Designing an antibody Fv against the exodeoxyribonuclease 7 small subunit

The site on the exodeoxyribonuclease 7 small subunit is a largely helical surface where nonpolar side chains lie among acidic and basic ones. A binder has to cover the nonpolar parts while leaving each nearby charge either paired or open to water. All structures and outcomes here come from computed predictions, and no affinity has been measured.

Target sequence: MEEGMTYEKAYKELEQITTEIENESITVDVLADKVRRASELVEFCREKLRSAELEINKITSQSDSQISAK

Starting design: VH: EVQLQQSGPGLVKPSQTLSLTCAISGDSISSSSIAWNWIRQSPSRGLEWLGRTLYRDGWINDYAVSVKSRITINPDTSKNQFSLQLNSVTPEDTAVYYCARGGVSDGSSGRVGALDVWGQGTMVTVSS VL: QAVVTQPASVSGSPGQSITISCTGTSSVLFLLSYFSWYQQHPGKAPKLIIYEDSKRPSGISYRFSGSKSGNTASLTISGLQAEDEANYYCSSALQEISFGGGTKVTVL

Numbering runs sequentially along each chain and follows no antibody scheme. Binder residues are marked heavy or light, and unmarked residues belong to the target.

In the starting model, light CDR-L1 lies against Y11, L14, E15, T18, V42, C45 and R46, while light CDR-L3 meets L49 and E53. Heavy CDR-H3 reaches R50, and heavy CDR-H2 meets L54, N57 and S61. This is the design the first trial has to beat.

Trial 1. When heavy G58Q and light S27R go into the binder, predicted affinity for the target rises. Heavy G58, in CDR-H2, has no stable contact, whereas the glutamine is long enough to lie against K58. Light S27, in CDR-L1, rests on T18, and the arginine keeps that contact while adding a salt bridge to E22. Both swaps extend a short residue toward the target, and either could account for the gain. Both are carried forward.

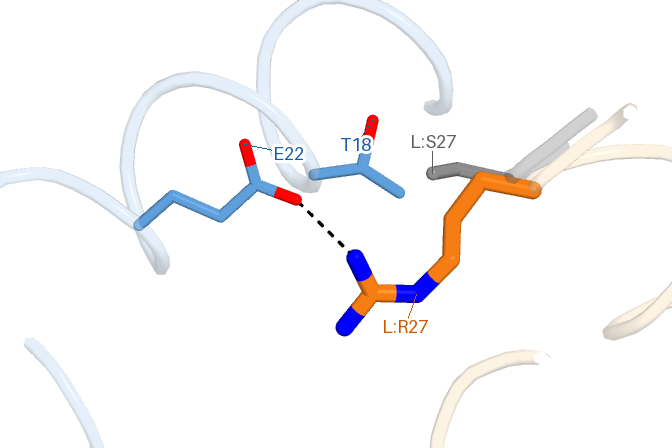
Light S27R with T18 and E22, showing the old side chain in gray, the new one in orange and the target's residues in blue. The close-ups each come from a single predicted structure, whose polar contacts are dashed; the text follows the consensus of the predictions, so the two can differ.

Trial 2. With heavy R52S and light L31D, recognition of the target is expected to deteriorate sharply. Heavy R52, in CDR-H2, only grazes E53, and light L31, in CDR-L1, has a backbone hydrogen bond to R46. The variant cannot be placed reliably on the target, so its contacts are unknown. The leucine sits near T18 and V42, where a carboxylate may lose water without finding a partner, though removing the arginine could matter too. Neither swap is kept.

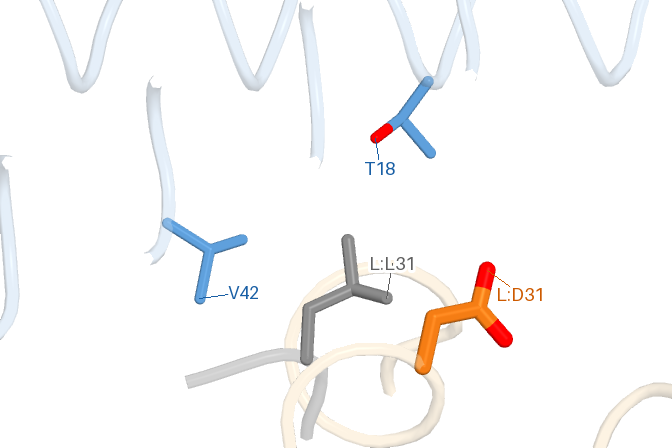
Light L31D with the target's T18 and V42.

Trial 3. The prediction for light V28I with light L32Q places the pair far below the best design so far. These CDR-L1 residues cover the most nonpolar part of the site. Light V28 rests on Y11, L14 and E15, while light L32 lies on V42 and C45 and makes a backbone hydrogen bond to R46. No dependable binding position emerges for the variant. Glutamine probably suits that greasy surface poorly, and isoleucine's extra carbon may crowd a snug fit. Both are dropped.

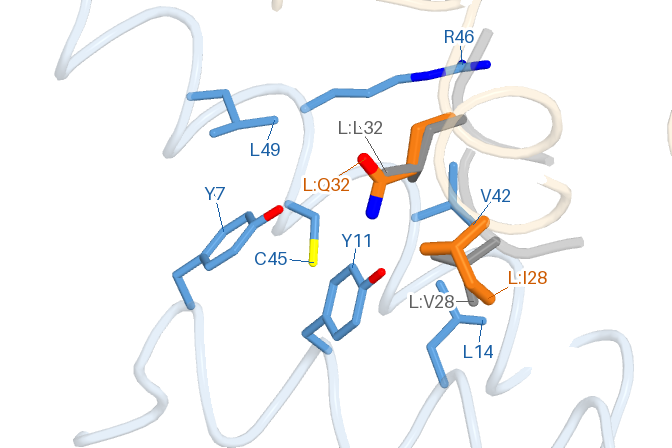
Light V28I and L32Q among the target's Y11, L14, V42, C45 and R46.

Trial 4. In the modelled complex, the variant with light Y34Q and light Q95T binds much less favorably than the best design so far. Light Y34, in CDR-L1, both lies against R46 and hydrogen-bonds to it, but glutamine hardly reaches it. In CDR-L3, light Q95 only brushes L49, and threonine settles against it more fully. The contacts therefore point to the lost tyrosine as the likelier cause, since its ring offers arginine a broad face that an amide cannot match. The pair is set aside.

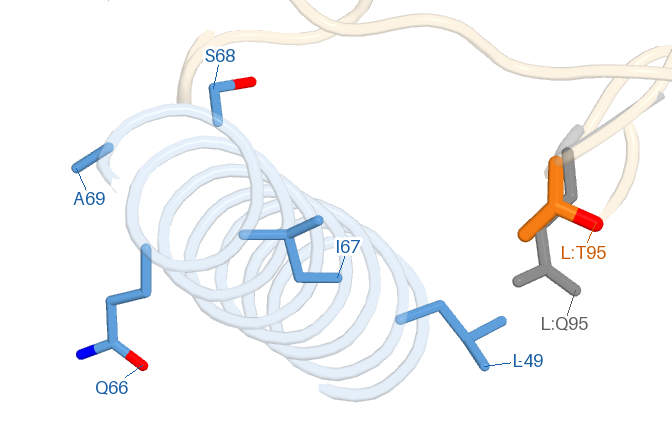
Light Q95T with the target's L49 and the stretch from Q66 to A69.

Trial 5. The predicted outcome of heavy R56L with heavy N61Y is a gain in binding. Both lie in CDR-H2. Heavy R56 rests on L54, which the new leucine only skims. Heavy N61 has little contact with N57, whereas the tyrosine forms a backbone hydrogen bond to it. The binder also shifts on the target. That bond may help, as may removing a positive charge near a helix bearing R50 and K58, but the two effects cannot be separated. Both swaps are carried forward.

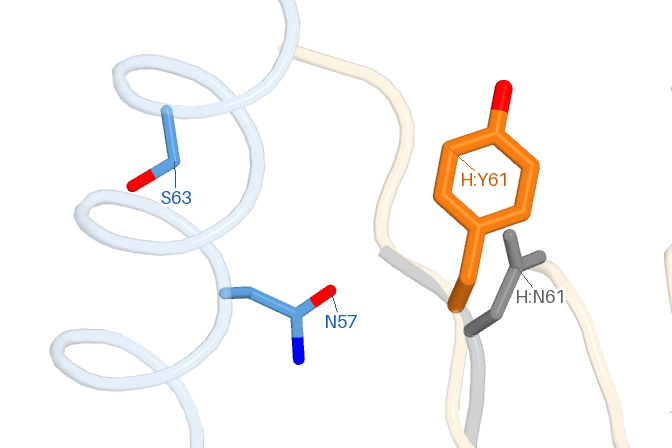
Heavy N61Y with the target's N57 and S63.

Trial 6. Putting light Y34R and light L94G into the binder makes predicted affinity fall steeply. Light Y34 holds R46 through packing and a hydrogen bond, and light L94, in CDR-L3, covers L49. The variant has no trustworthy docked structure. Arginine would set a positive charge against R46, while glycine would uncover L49 and loosen the loop, so either is a plausible cause. The design stays as it is.

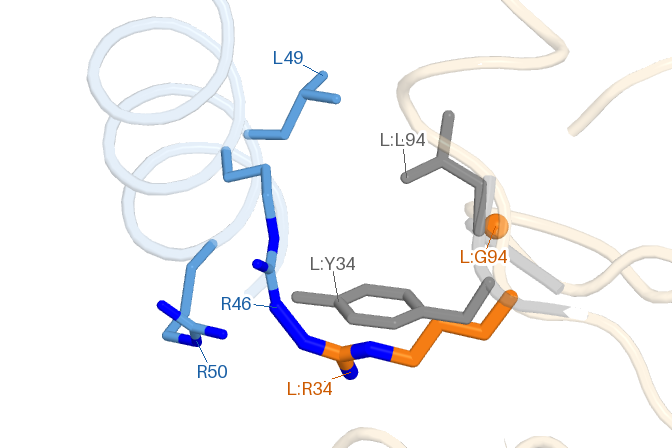
Light Y34R and L94G with the target's R46, L49 and R50.

Trial 7. Should heavy R111D and light R27A be made, recognition of the target is predicted to improve. Heavy R111, in CDR-H3, puts a positive charge close to R50, whereas aspartate lies against R50 and forms a salt bridge with it. Light A27 keeps the T18 contact but gives up the arginine's packing and salt bridge at E22. The binder shifts, bringing heavy Q58 against K58 and light L32 onto Y11. Turning repulsion into attraction is the most natural explanation, although neither swap is tested alone. The E22 bridge is evidently dispensable in this combination. Both swaps are kept.

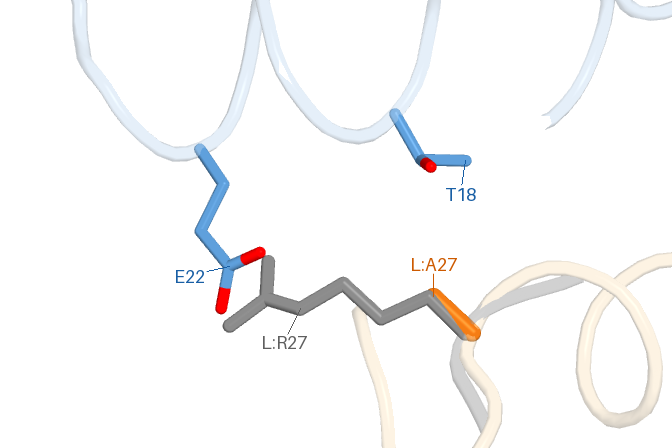
Light R27A with the target's T18 and E22.

Trial 8. Heavy S33V with light S33Y is computed to fall well below the best design so far. Heavy S33, in CDR-H1, has no lasting contact with the target, and light S33, in CDR-L1, only grazes R46. The variant's position on the target is uncertain, and such sparse contacts do not explain the loss. Larger side chains might disturb the loops themselves. Both serines stay.

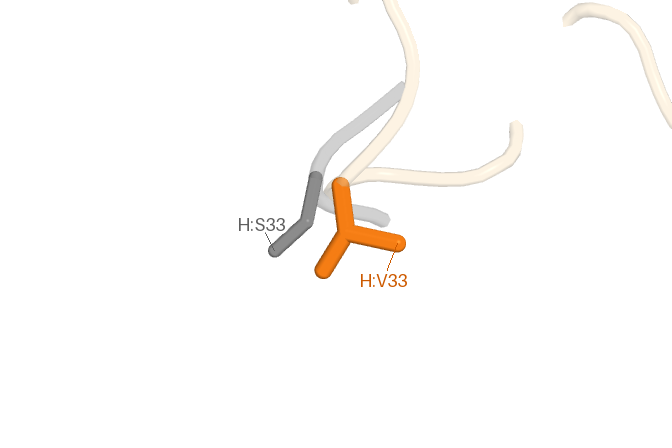
Heavy S33V, with the variant laid onto the earlier design's pose and no target residue near enough to draw.

Trial 9. In the model, the variant carrying heavy Y61F and light S33D binds far less favorably than the best design so far. Heavy Y61 bonds to N57 through the backbone, and light S33 sits at the fringe of R46. No convincing complex is found after the swaps. Phenylalanine removes only a hydroxyl, and aspartate might seem a good neighbor for arginine, so the contacts leave this result unexplained. Light position 33 has now been enlarged in two large losses, which hints at a need for a small residue. Neither swap is adopted.

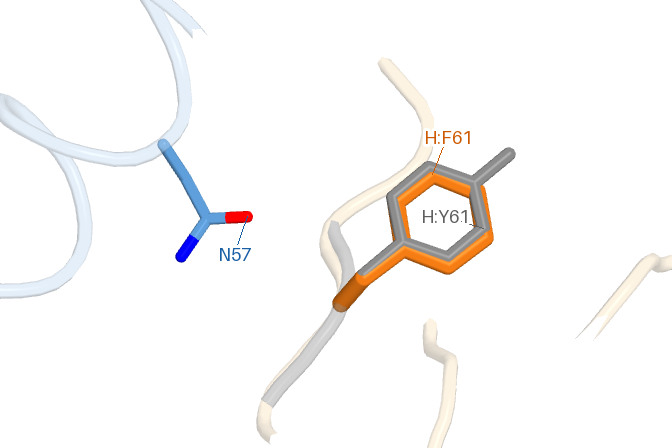
Heavy Y61F and the target's N57, with the variant laid onto the earlier design's pose.

Trial 10. The computed outcome of heavy D111T with light L94N is a large loss of binding. Heavy D111 pairs with R50, and light L94 covers L49. The variant has no reliable placement. Threonine cannot supply the charge for a salt bridge, and asparagine, though close to leucine in size, offers L49 a polar amide. Each swap plausibly removes a good chemical match, and both are discarded.

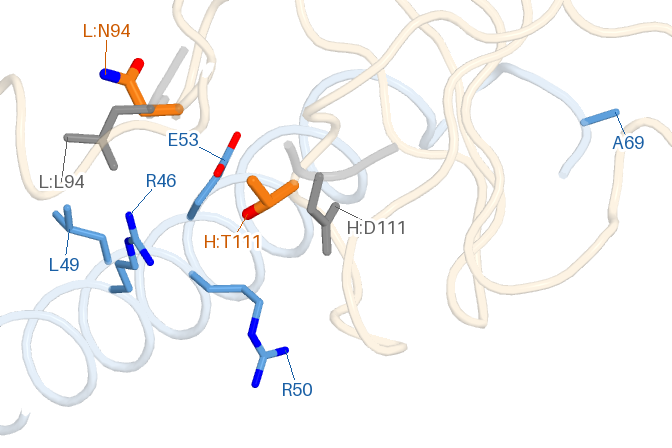
Light L94N and heavy D111T with the target's R46, L49, R50 and E53.

Trial 11. When heavy Y61I and light L29I are introduced, predicted affinity falls. Heavy I61 retains the backbone hydrogen bond to N57, so that bond does not require tyrosine. Light L29, in CDR-L1, only brushes Y11 and A69, while isoleucine rests on Y11. However, light L32 loses its own contact with Y11, and heavy D62, a framework residue, comes close to the like-charged E53. These indirect changes may outweigh the new packing. The swaps are not kept.

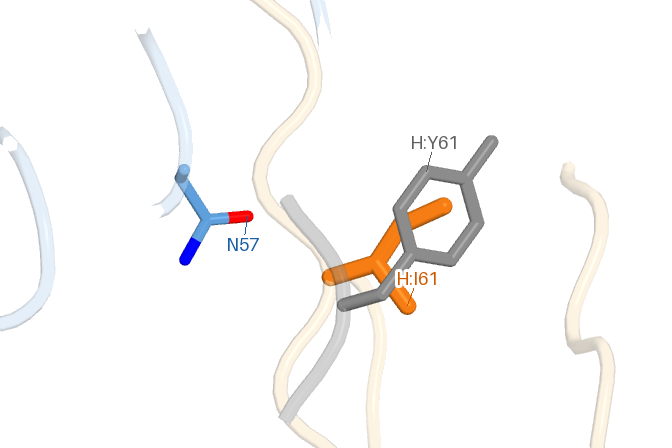
Heavy Y61I with the target's N57.

Trial 12. With heavy D111G and light L31F, modelled recognition of the target deteriorates greatly. Glycine gives up the packing and salt bridge at R50 and makes no stable contact in their place. Light F31 lies on T18 but lacks the backbone hydrogen bond to R46 seen with leucine. The binder shifts, and light L32 comes off Y11. Losing interactions with both target arginines probably costs more than the ring adds. Both swaps are dropped.

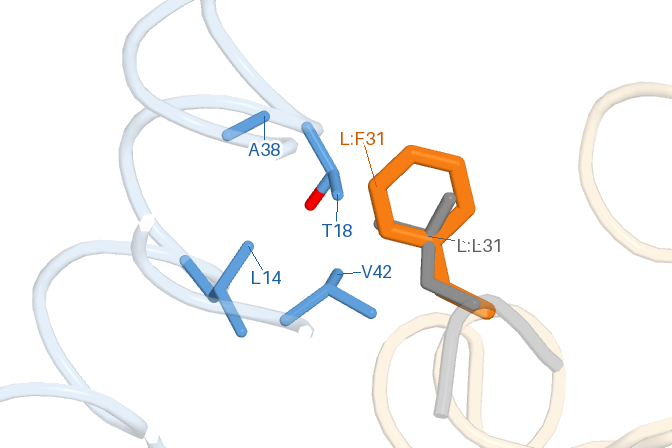
Light L31F with the target's L14, T18, A38 and V42.

Trial 13. The prediction for light S33M with light Q95A puts the pair far beneath the best design so far. Methionine, like serine, hardly meets R46. Light Q95 by now lies on E53 and hydrogen-bonds to the backbone of I67. The alanine instead lies on Y11, L14 and E15, with a backbone hydrogen bond to Y11, because the binder takes a different pose altogether. Those new contacts thus reflect displacement, perhaps from losing the glutamine's hold or from again enlarging light position 33. Neither swap is retained.

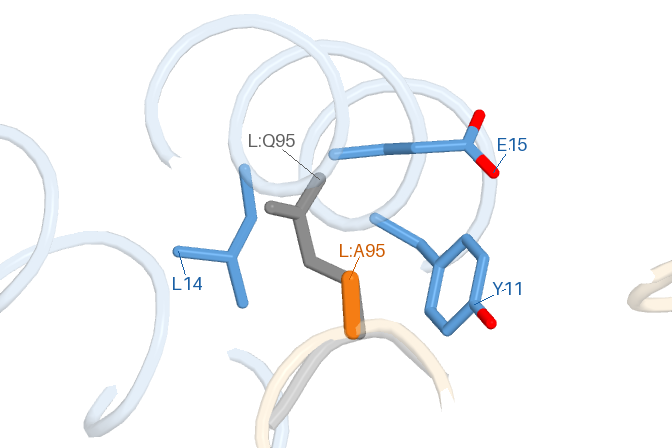
Light Q95A with the target's Y11, L14 and E15, with the old binder laid onto the new pose.

Trial 14. In the predicted complex, the variant with light V28A and light Q95I binds much less favorably than the best design so far. Alanine still meets Y11, L14 and E15, though with less side chain than valine. Isoleucine loses the glutamine's bond to I67 and only skims L49 and E53. The binder shifts, placing light L29 on Y11 and light L32 on L14, but also heavy D62 near E53. Thinner packing, the missing bond and charge repulsion could all contribute. The pair is set aside.

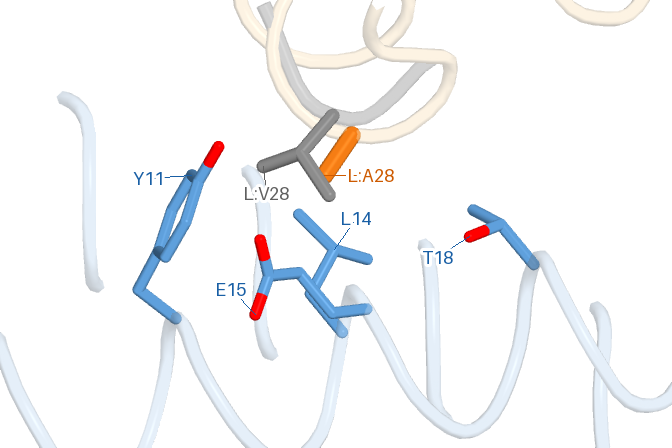
Light V28A with the target's Y11, L14, E15 and T18.

Trial 15. The expected outcome of heavy L56T with light L31P is a severe loss of binding. Heavy L56 now rests on L54, and light L31 makes its backbone bond to R46. The variant cannot be positioned with any certainty. Threonine offers L54 less nonpolar surface, and proline constrains the backbone of CDR-L1. With aspartate, phenylalanine and proline all appearing in large losses, leucine's shape may be important at light position 31. Both leucines stay.

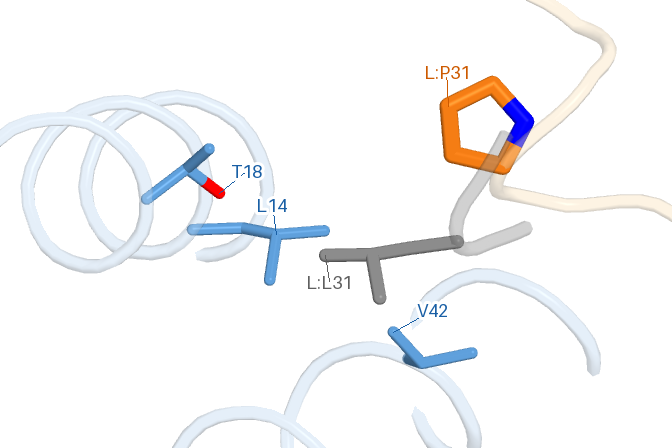
Light L31P with the target's L14, T18 and V42.

Trial 16. When heavy L56K and light L32F are put into the binder, predicted affinity drops sharply. Heavy L56 covers L54, while light L32 fits against Y11, V42 and C45 and keeps its backbone bond to R46. No credible binding position results. Lysine restores a positive charge at heavy position 56, although arginine there was compatible with a docked complex. Phenylalanine may be too bulky for the space that leucine fills, which, with the earlier glutamine result, suggests that both size and polarity matter. Neither swap is kept.

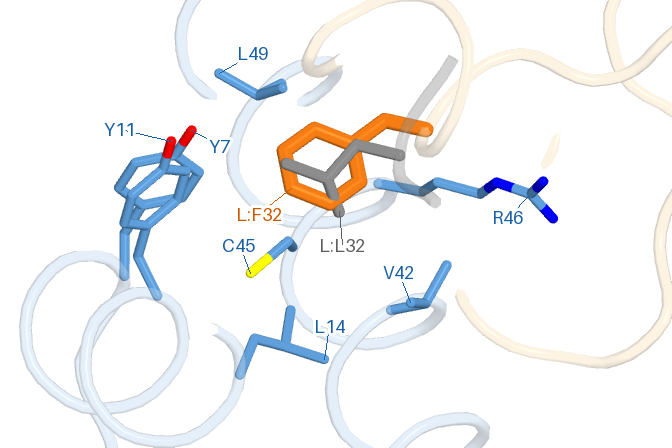
Light L32F among the target's Y7, Y11, L14, V42, C45, R46 and L49.

The best design overall comes from trial 7. It differs from the start by heavy R56L, G58Q, N61Y and R111D, and by light S27A, reached by way of arginine. It is predicted to bind far better than the starting design, and its interface is modelled with confidence.

Final design: VH: EVQLQQSGPGLVKPSQTLSLTCAISGDSISSSSIAWNWIRQSPSRGLEWLGRTLYLDQWIYDYAVSVKSRITINPDTSKNQFSLQLNSVTPEDTAVYYCARGGVSDGSSGDVGALDVWGQGTMVTVSS VL: QAVVTQPASVSGSPGQSITISCTGTSAVLFLLSYFSWYQQHPGKAPKLIIYEDSKRPSGISYRFSGSKSGNTASLTISGLQAEDEANYYCSSALQEISFGGGTKVTVL

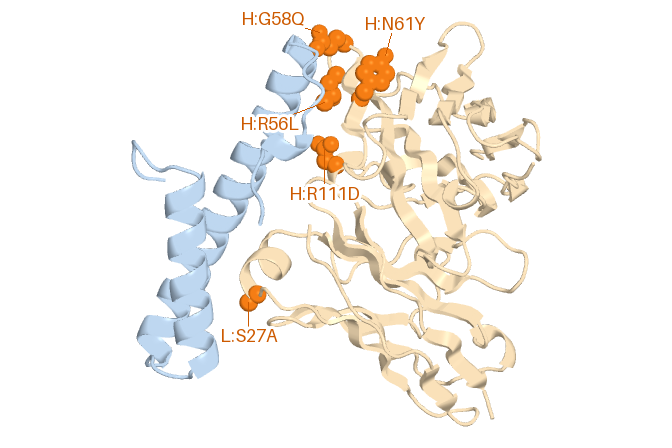
The whole final complex, with the target in pale blue, the binder in pale orange and the side chains that differ from the start as orange spheres.

Because every trial pairs two swaps, the preferences at single positions remain inferences. On the light chain, the predictions favor medium-sized aliphatic residues over the target's nonpolar surface: light V28 on Y11 and L14, light L32 on Y11, V42 and C45, and light L94 on L49. They favor light Y34 against R46, supported by backbone bonds from light L31 and L32, and light Q95 reaching E53 and the backbone of I67. Alanine is enough at light position 27, beside T18.

On the heavy chain, the predictions favor an acidic side chain facing R50, supplied by heavy D111. Further along that helix, heavy L56 and I60 cover L54, heavy Q58 lies on K58, and heavy Y61 and D62 hydrogen-bond to N57.

The predictions argue against making the light-chain aliphatic residues polar or changing their size, enlarging light S33, removing the charge at heavy position 111, and placing like charges near R46, R50 or E53. One such pairing remains, between the framework residue light K68 and R46, and its effect is untested.